Side-chain changes in a nanobody against a DUF4259 protein

Our target is a DUF4259 domain-containing protein from Limnoglobus roseus, with this sequence: MGSWGPEPWANDTASDWYDDLFEQTGFARRVEEAMRLDVSGDEETVRAAAYLVVVLARGTVWPGDRRAVLELAASKLQEMLDREDELDLPDHHLDRVREELQVLRDRLAGGRG

The starting nanobody, numbered sequentially along its chain, is: QVQLVESGGGLVQAGGSLRLSCAASESSFRLILVGWFRQAPGPEREFVATIVVEFGIAYYRNSVKGRFTISRDNAKNTVYLQMNNMKPEDTAVYYCAAIALPKGNLDIVYFYWGQGTQVTVSS

Here is the predicted structure of the unmutated complex.
Amino acid sequence: MGSWGPEPWANDTASDWYDDLFEQTGFARRVEEAMRLDVSGDEETVRAAAYLVVVLARGTVWPGDRRAVLELAASKLQEMLDREDELDLPDHHLDRVREELQVLRDRLAGGRG
Amino acid sequence: QVQLVESGGGLVQAGGSLRLSCAASESSFRLILVGWFRQAPGPEREFVATIVVEFGIAYYRNSVKGRFTISRDNAKNTVYLQMNNMKPEDTAVYYCAAIALPKGNLDIVYFYWGQGTQVTVSS
């Protein structure tokens, strides 16, 4: 089996699955479109899309400009925190958003996901 | 060690139904993305359906849309594939594959394949 690292995406089989998923379904485009929605009207959808970026936008998994999608997700999660009073988000939701945002920031600073 | 446990395969007549299950062997992992793939005689595994588990968003191969439904039970950490109006061309070994995280850790992601379950559609 072709494998080039310890990460789950660093092998031929996993890479083929991601390629098929992203190409056949337009998955990356759909996630990016969902993240661009207004947080005040679609908070849950934006949050869901950003979470998928946290999980999947790693190494060679995400097609296109991985840094751009990480920056978009981080900006949307930061916007939720900046507008927390307006959005009336429960404290435990905010704690999760902070955790997810920290992961995104670490990856943007050169950390690996 | 975590394993995906598939069940529900078997023999069915054309037009019949089967329901496949894919469950993580341990509850300490959270399934994020689950896909069903199938391999008929021949070299290639083909995509069937996938679900984004947390949100229930599903995608299907065109040839199974309207006949197959992928769903989830987050409490049981289990994903289902309901296969209706089955056809002989659905005969294959069906595999689930999952992207999973240990609960409480967003930095580590695991990729698992199941062992496969045979589905045979006879006339």

Every structure and effect we discuss is computed, with outcomes judged from a model's assessment of the interface, and nothing is measured.

We begin with L106P, in the binder's CDR3, and predicted binding is weaker. Leu106 lies against the target's Val103 and makes a backbone hydrogen bond to its Arg58. With proline, the model cannot place the binder with confidence. Proline restricts the backbone and has no amide hydrogen, either of which could disturb this loop. We keep the starting design.

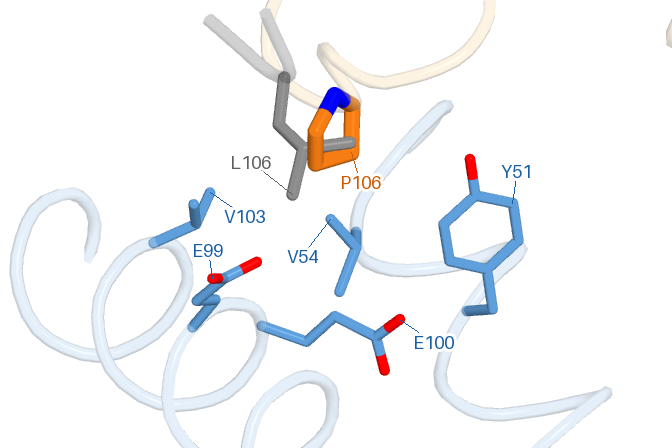
L106P near target Tyr51, Val54, Glu99, Glu100 and Val103, with the old side chain gray, the new one orange and the target's residues blue. Here and below, any dashes link polar atoms that lie close in one sampled model; the text follows the consensus of the predictions, so the two can differ.

At the same position, L106W makes computed binding go up sharply. Tryptophan keeps leucine's contacts and also reaches the target's Tyr51, Val54, Val55, Glu99 and Glu100, adding a hydrogen bond to Glu99 and a backbone hydrogen bond to Arg107. The binder shifts, and its Val52 and Phe55 gain contacts with target Tyr51 and Arg47, respectively. A broad ring carrying a hydrogen bond donor seems well suited to this partly greasy, partly acidic site. This variant becomes the running best.

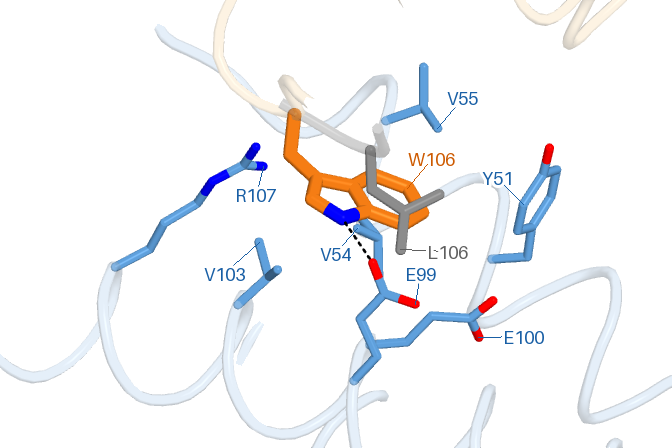
L106W among target Tyr51, Val54, Val55, Glu99, Glu100, Val103 and Arg107.

Moving to CDR2, I57K leaves predicted binding essentially unchanged. Ile57 only grazes the target's Glu44, Thr45 and Ala48. Lysine settles against Ala48, but forms no salt bridge with Glu44. The position probably sits at the margin of the interface, where a charge is tolerated without adding much. We stay with isoleucine.

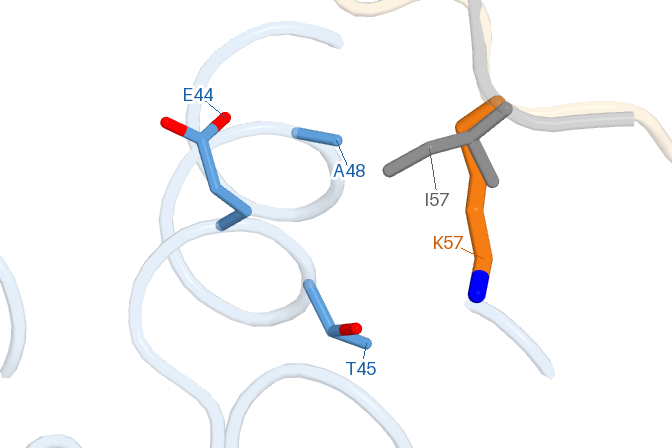
I57K beside target Glu44, Thr45 and Ala48.

The next variant combines A97F and F111H in CDR3, and it is a better predicted binder. Phe97 offers an aromatic face to the target's Trp17, which alanine already touched. Phe111 rested on target Ala14, Ser15 and Tyr18; histidine keeps the Tyr18 contact, adds a hydrogen bond to it, and bonds backbone to backbone with target Trp4. The pose also moves. More burial and new polar contacts could both help, and we cannot divide the credit. Both replacements enter the running best.

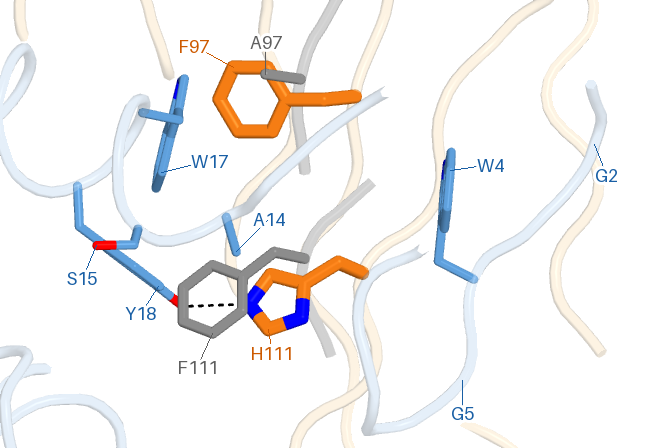
A97F and F111H with target Gly2, Trp4, Gly5, Ala14, Ser15, Trp17 and Tyr18.

With V109Y and Y112L together, again in CDR3, the predicted effect is strongly negative. Val109 had been touching the target's Arg58, and Tyr112 its Ser3, but the variant has no reliable docked arrangement. Tyrosine may be too bulky at 109, or the ring at 112 may be needed. We cannot tell which, and neither change is kept.

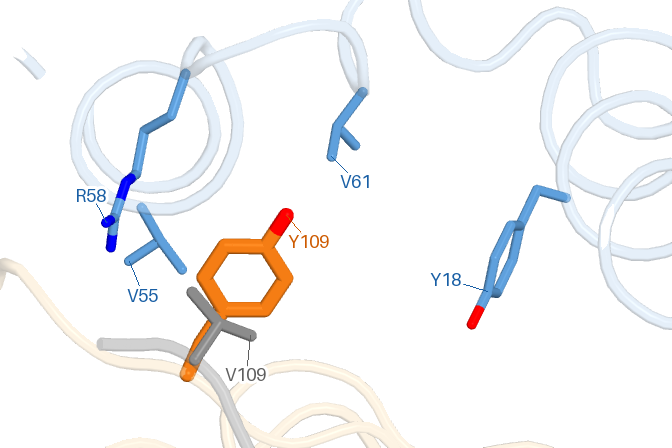
V109Y near target Tyr18, Val55, Arg58 and Val61.

Returning to position 97, F97K is expected to be a much weaker binder. Phenylalanine lay against the target's Trp17, and with lysine the modelled complex becomes uncertain. Both alanine and phenylalanine are accommodated here, so the likely trouble is a charge pushed into a nonpolar contact. Phe97 stays.

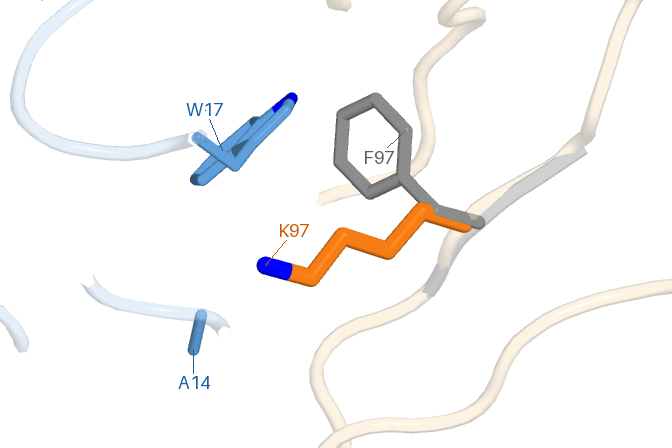
F97K, laid onto the earlier design's pose, by target Ala14 and Trp17.

Now take W106P, for which computed binding drops steeply. The replacement removes the ring that spans the target's surface from Tyr51 to Val103, along with its hydrogen bond to Glu99, and no trustworthy pose emerges. As before, proline may also distort the backbone that meets target Arg58. The running best keeps its tryptophan.

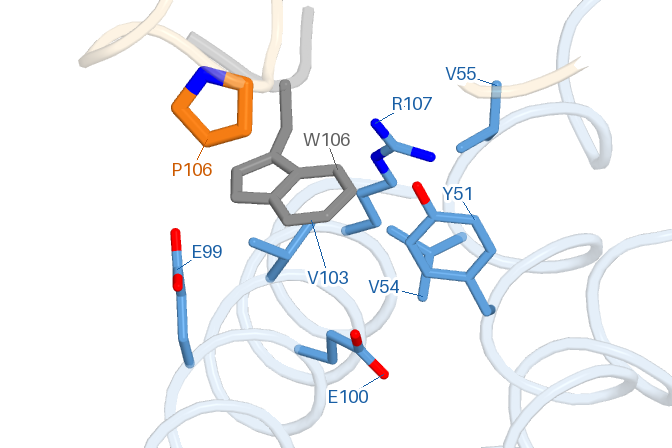
W106P, laid onto the earlier design's pose, with target Tyr51, Val54, Val55, Glu99, Glu100, Val103 and Arg107.

For V109M in CDR3, predicted binding is stronger. Valine contacted only the target's Arg58, whereas methionine also reaches Trp9, Tyr18, Val55, Leu56 and Val61. A long, flexible, unbranched side chain can plausibly thread into a hydrophobic recess that valine is too short to fill. As the pose adjusts, binder Leu33 meets target Phe27 and Leu52, and binder Phe37 meets Leu21, while binder Phe47 loses its contacts with Asp20 and Leu21. Met109 joins the running best.

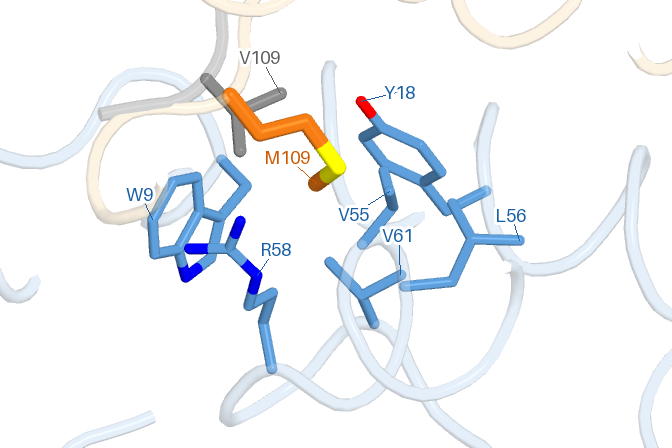
V109M among target Trp9, Tyr18, Val55, Leu56, Arg58 and Val61.

The variant H111A is a poorer predicted binder. In the running best, His111 sits against the target's Trp17 and Tyr18 and hydrogen-bonds to the latter. Alanine scarcely reaches Tyr18, and binder Phe97 also loses touch with target Leu21. The histidine side chain therefore appears useful, through packing, hydrogen bonding or both, and we retain it. This does not tell us whether it outdoes the original phenylalanine.

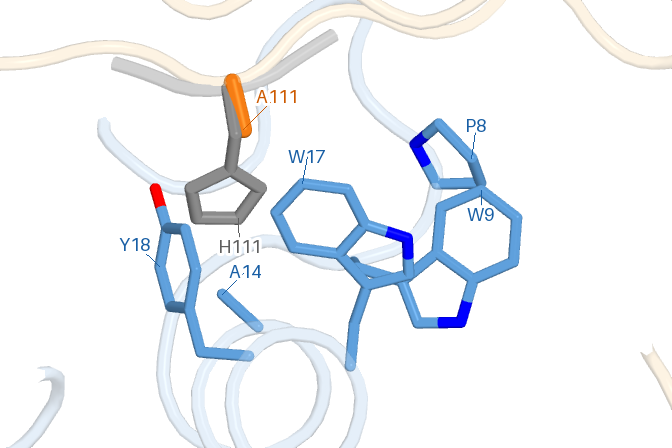
H111A with target Pro8, Trp9, Ala14, Trp17 and Tyr18.

Elsewhere in CDR3, L101W has a large negative predicted effect. Leu101 makes a compact hydrophobic contact with the target's Val55, and with tryptophan the model finds no convincing placement. Binder Ile32 and Met109 also press on that valine, so there may be no room for a double ring. Leucine remains.

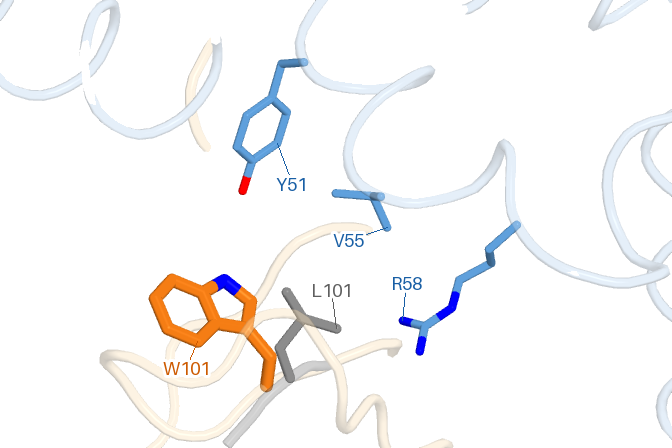
L101W near target Tyr51, Val55 and Arg58.

Next comes W106F, and predicted binding is much weaker. Phenylalanine preserves the backbone hydrogen bonds to the target's Arg58 and Arg107 and much of the packing, and it touches Val55. But it no longer reaches Tyr51, and it has no ring NH to offer Glu99. Farther away, binder Leu33 and Phe37 lose the contacts they gained with Met109. An aromatic ring alone seems insufficient: tryptophan's reach, its donor or both appear to matter. We keep Trp106.

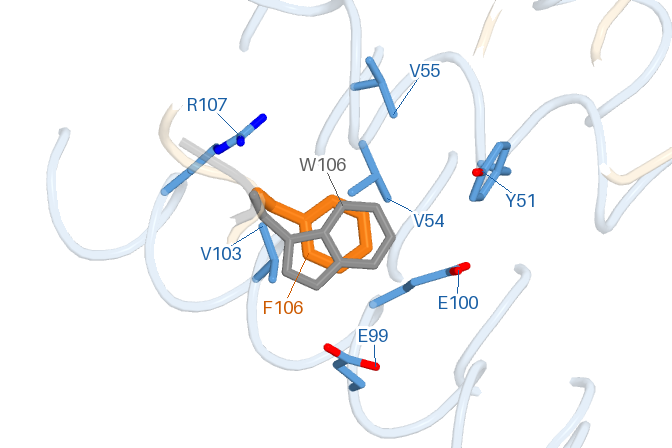
W106F among target Tyr51, Val54, Val55, Glu99, Glu100, Val103 and Arg107.

Pairing I32L in CDR1 with F55A in CDR2 sends computed binding far down. Ile32 contacts the target's Tyr51 and Val55, while the binder's Phe55 covers Arg47, Ala48 and Tyr51 on the same helix. The variant's pose is too uncertain to interpret. Losing a whole ring is the larger chemical change, but leucine's different branching could matter too. Neither is carried forward.

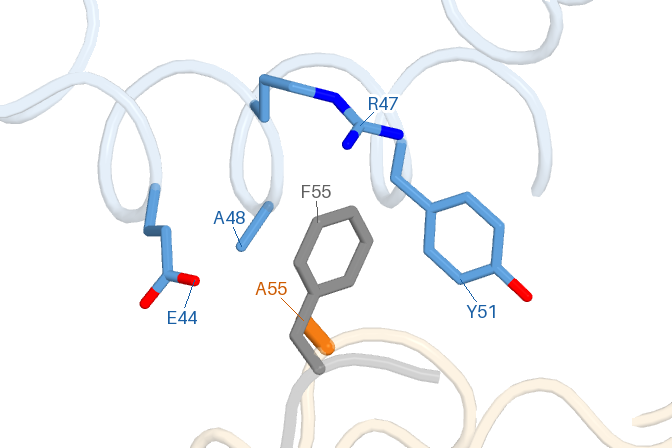
F55A, laid onto the earlier design's pose, beside target Glu44, Arg47, Ala48 and Tyr51.

With W106I, we expect a far weaker binder. Isoleucine is hydrophobic, but it lacks the breadth with which tryptophan covers the target's Tyr51, Val54 and Val103, and its side chain cannot hydrogen-bond to Glu99. The model gives no dependable complex. Together with leucine and phenylalanine, this suggests that greasiness alone does not satisfy the site. The running best stands.

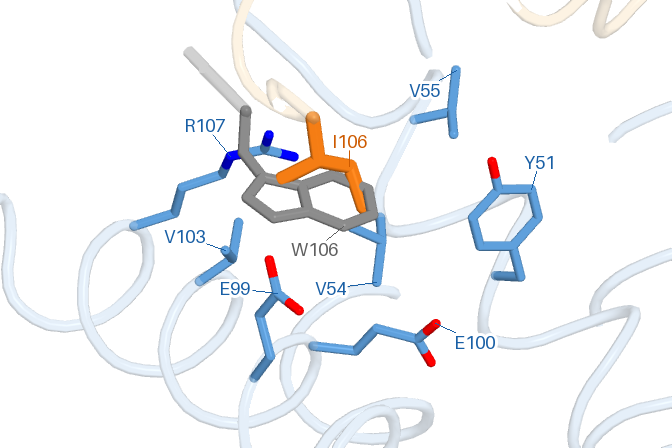
W106I with target Tyr51, Val54, Val55, Glu99, Glu100, Val103 and Arg107.

Consider W106D together with M109I: the predicted effect is heavily negative. Two extensive sets of contacts are altered at once, and the binder has no well-defined position. Aspartate would put a negative charge near the target's Glu99 and Glu100, while isoleucine may not follow methionine's path toward Trp9 and Val61. Other replacements of Trp106 are costly on their own, so we learn little about Ile109. Both are set aside.

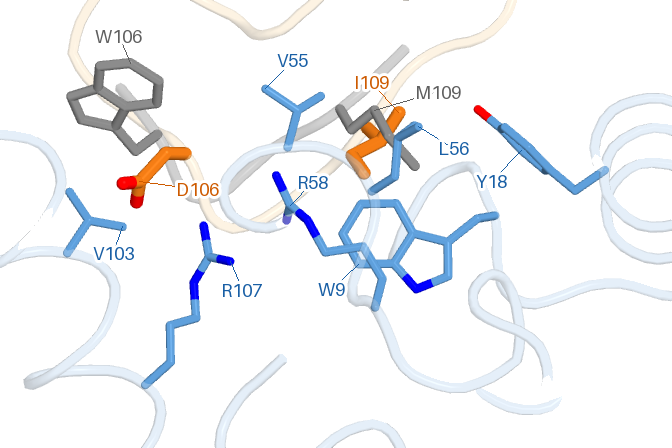
W106D and M109I, laid onto the earlier design's pose, with target Trp9, Tyr18, Val55, Leu56, Arg58, Val103 and Arg107.

The CDR3 replacement Y110N gives a much poorer predicted binder. Tyr110 rests on the target's Pro8, a common pairing of an aromatic ring with proline, and with the small, polar asparagine the docking is no longer credible. That modest contact hardly explains so large a loss; tyrosine may also support the loop's shape. We leave it in place.

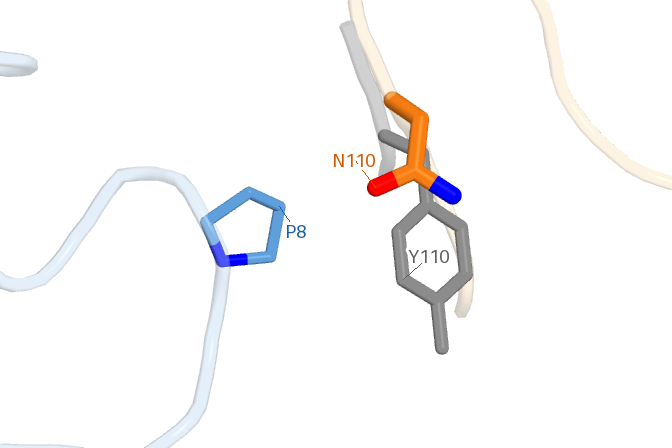
Y110N next to target Pro8.

When L33F in CDR1 accompanies I99L in CDR3, computed binding goes down. Phe33 keeps leucine's contacts with the target's Phe27 and Leu52 and adds Leu56. But where Ile99 pressed against target Trp17 and Leu56, Leu99 merely brushes Tyr18, Val55 and Leu56. The pose shifts, with binder Phe37 and Phe97 leaving target Leu21, and binder Leu101 leaving Val55. The larger ring may wedge the surfaces apart, or leucine may fit less well at 99. Neither is adopted.

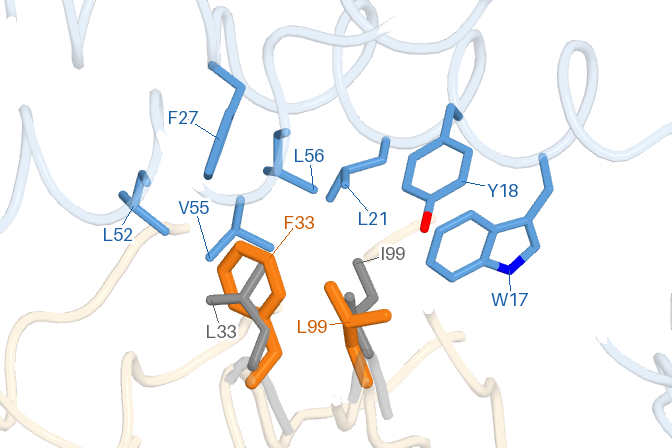
L33F and I99L among target Trp17, Tyr18, Leu21, Phe27, Leu52, Val55 and Leu56.

The best design overall thus carries A97F, L106W, V109M and F111H. It has a confidently modelled interface and much stronger predicted binding than the start. Its sequence is: QVQLVESGGGLVQAGGSLRLSCAASESSFRLILVGWFRQAPGPEREFVATIVVEFGIAYYRNSVKGRFTISRDNAKNTVYLQMNNMKPEDTAVYYCFAIALPKGNWDIMYHYWGQGTQVTVSS

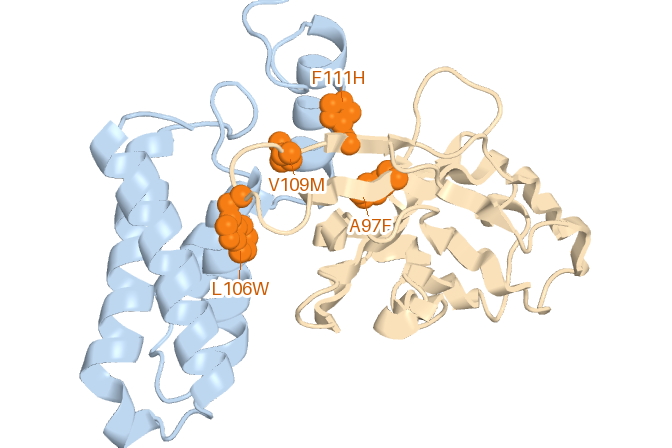
The whole final complex, with the target pale blue, the binder pale orange and the side chains that differ from the start as orange spheres.

So what does this target want? The predictions favor close-fitting, mostly hydrophobic side chains on its helices, with CDR3 supplying the clearest anchors. At binder position 106 they favor tryptophan, which spans target Tyr51, Val54 and Val103 and hydrogen-bonds to Glu99. At 109 they favor methionine, reaching toward target Trp9, Leu56 and Val61. Around the target's Trp17 and Tyr18, the preferred combination is a nonpolar ring at binder position 97 and histidine at 111.

The predictions also support keeping the binder's Leu101 against target Val55 and its Tyr110 against Pro8. Binder Ile32, Leu33, Phe55, Ile99 and Tyr112 are sensible to retain, although each was changed only as part of a pair, and position 57 looks more permissive. What the predictions discourage is proline or a smaller substitute for tryptophan at 106, lysine at 97, tryptophan's bulk at 101, and trimming away the rings at 110 and 111. Extra size appears to pay where the target has room for it and the shape matches.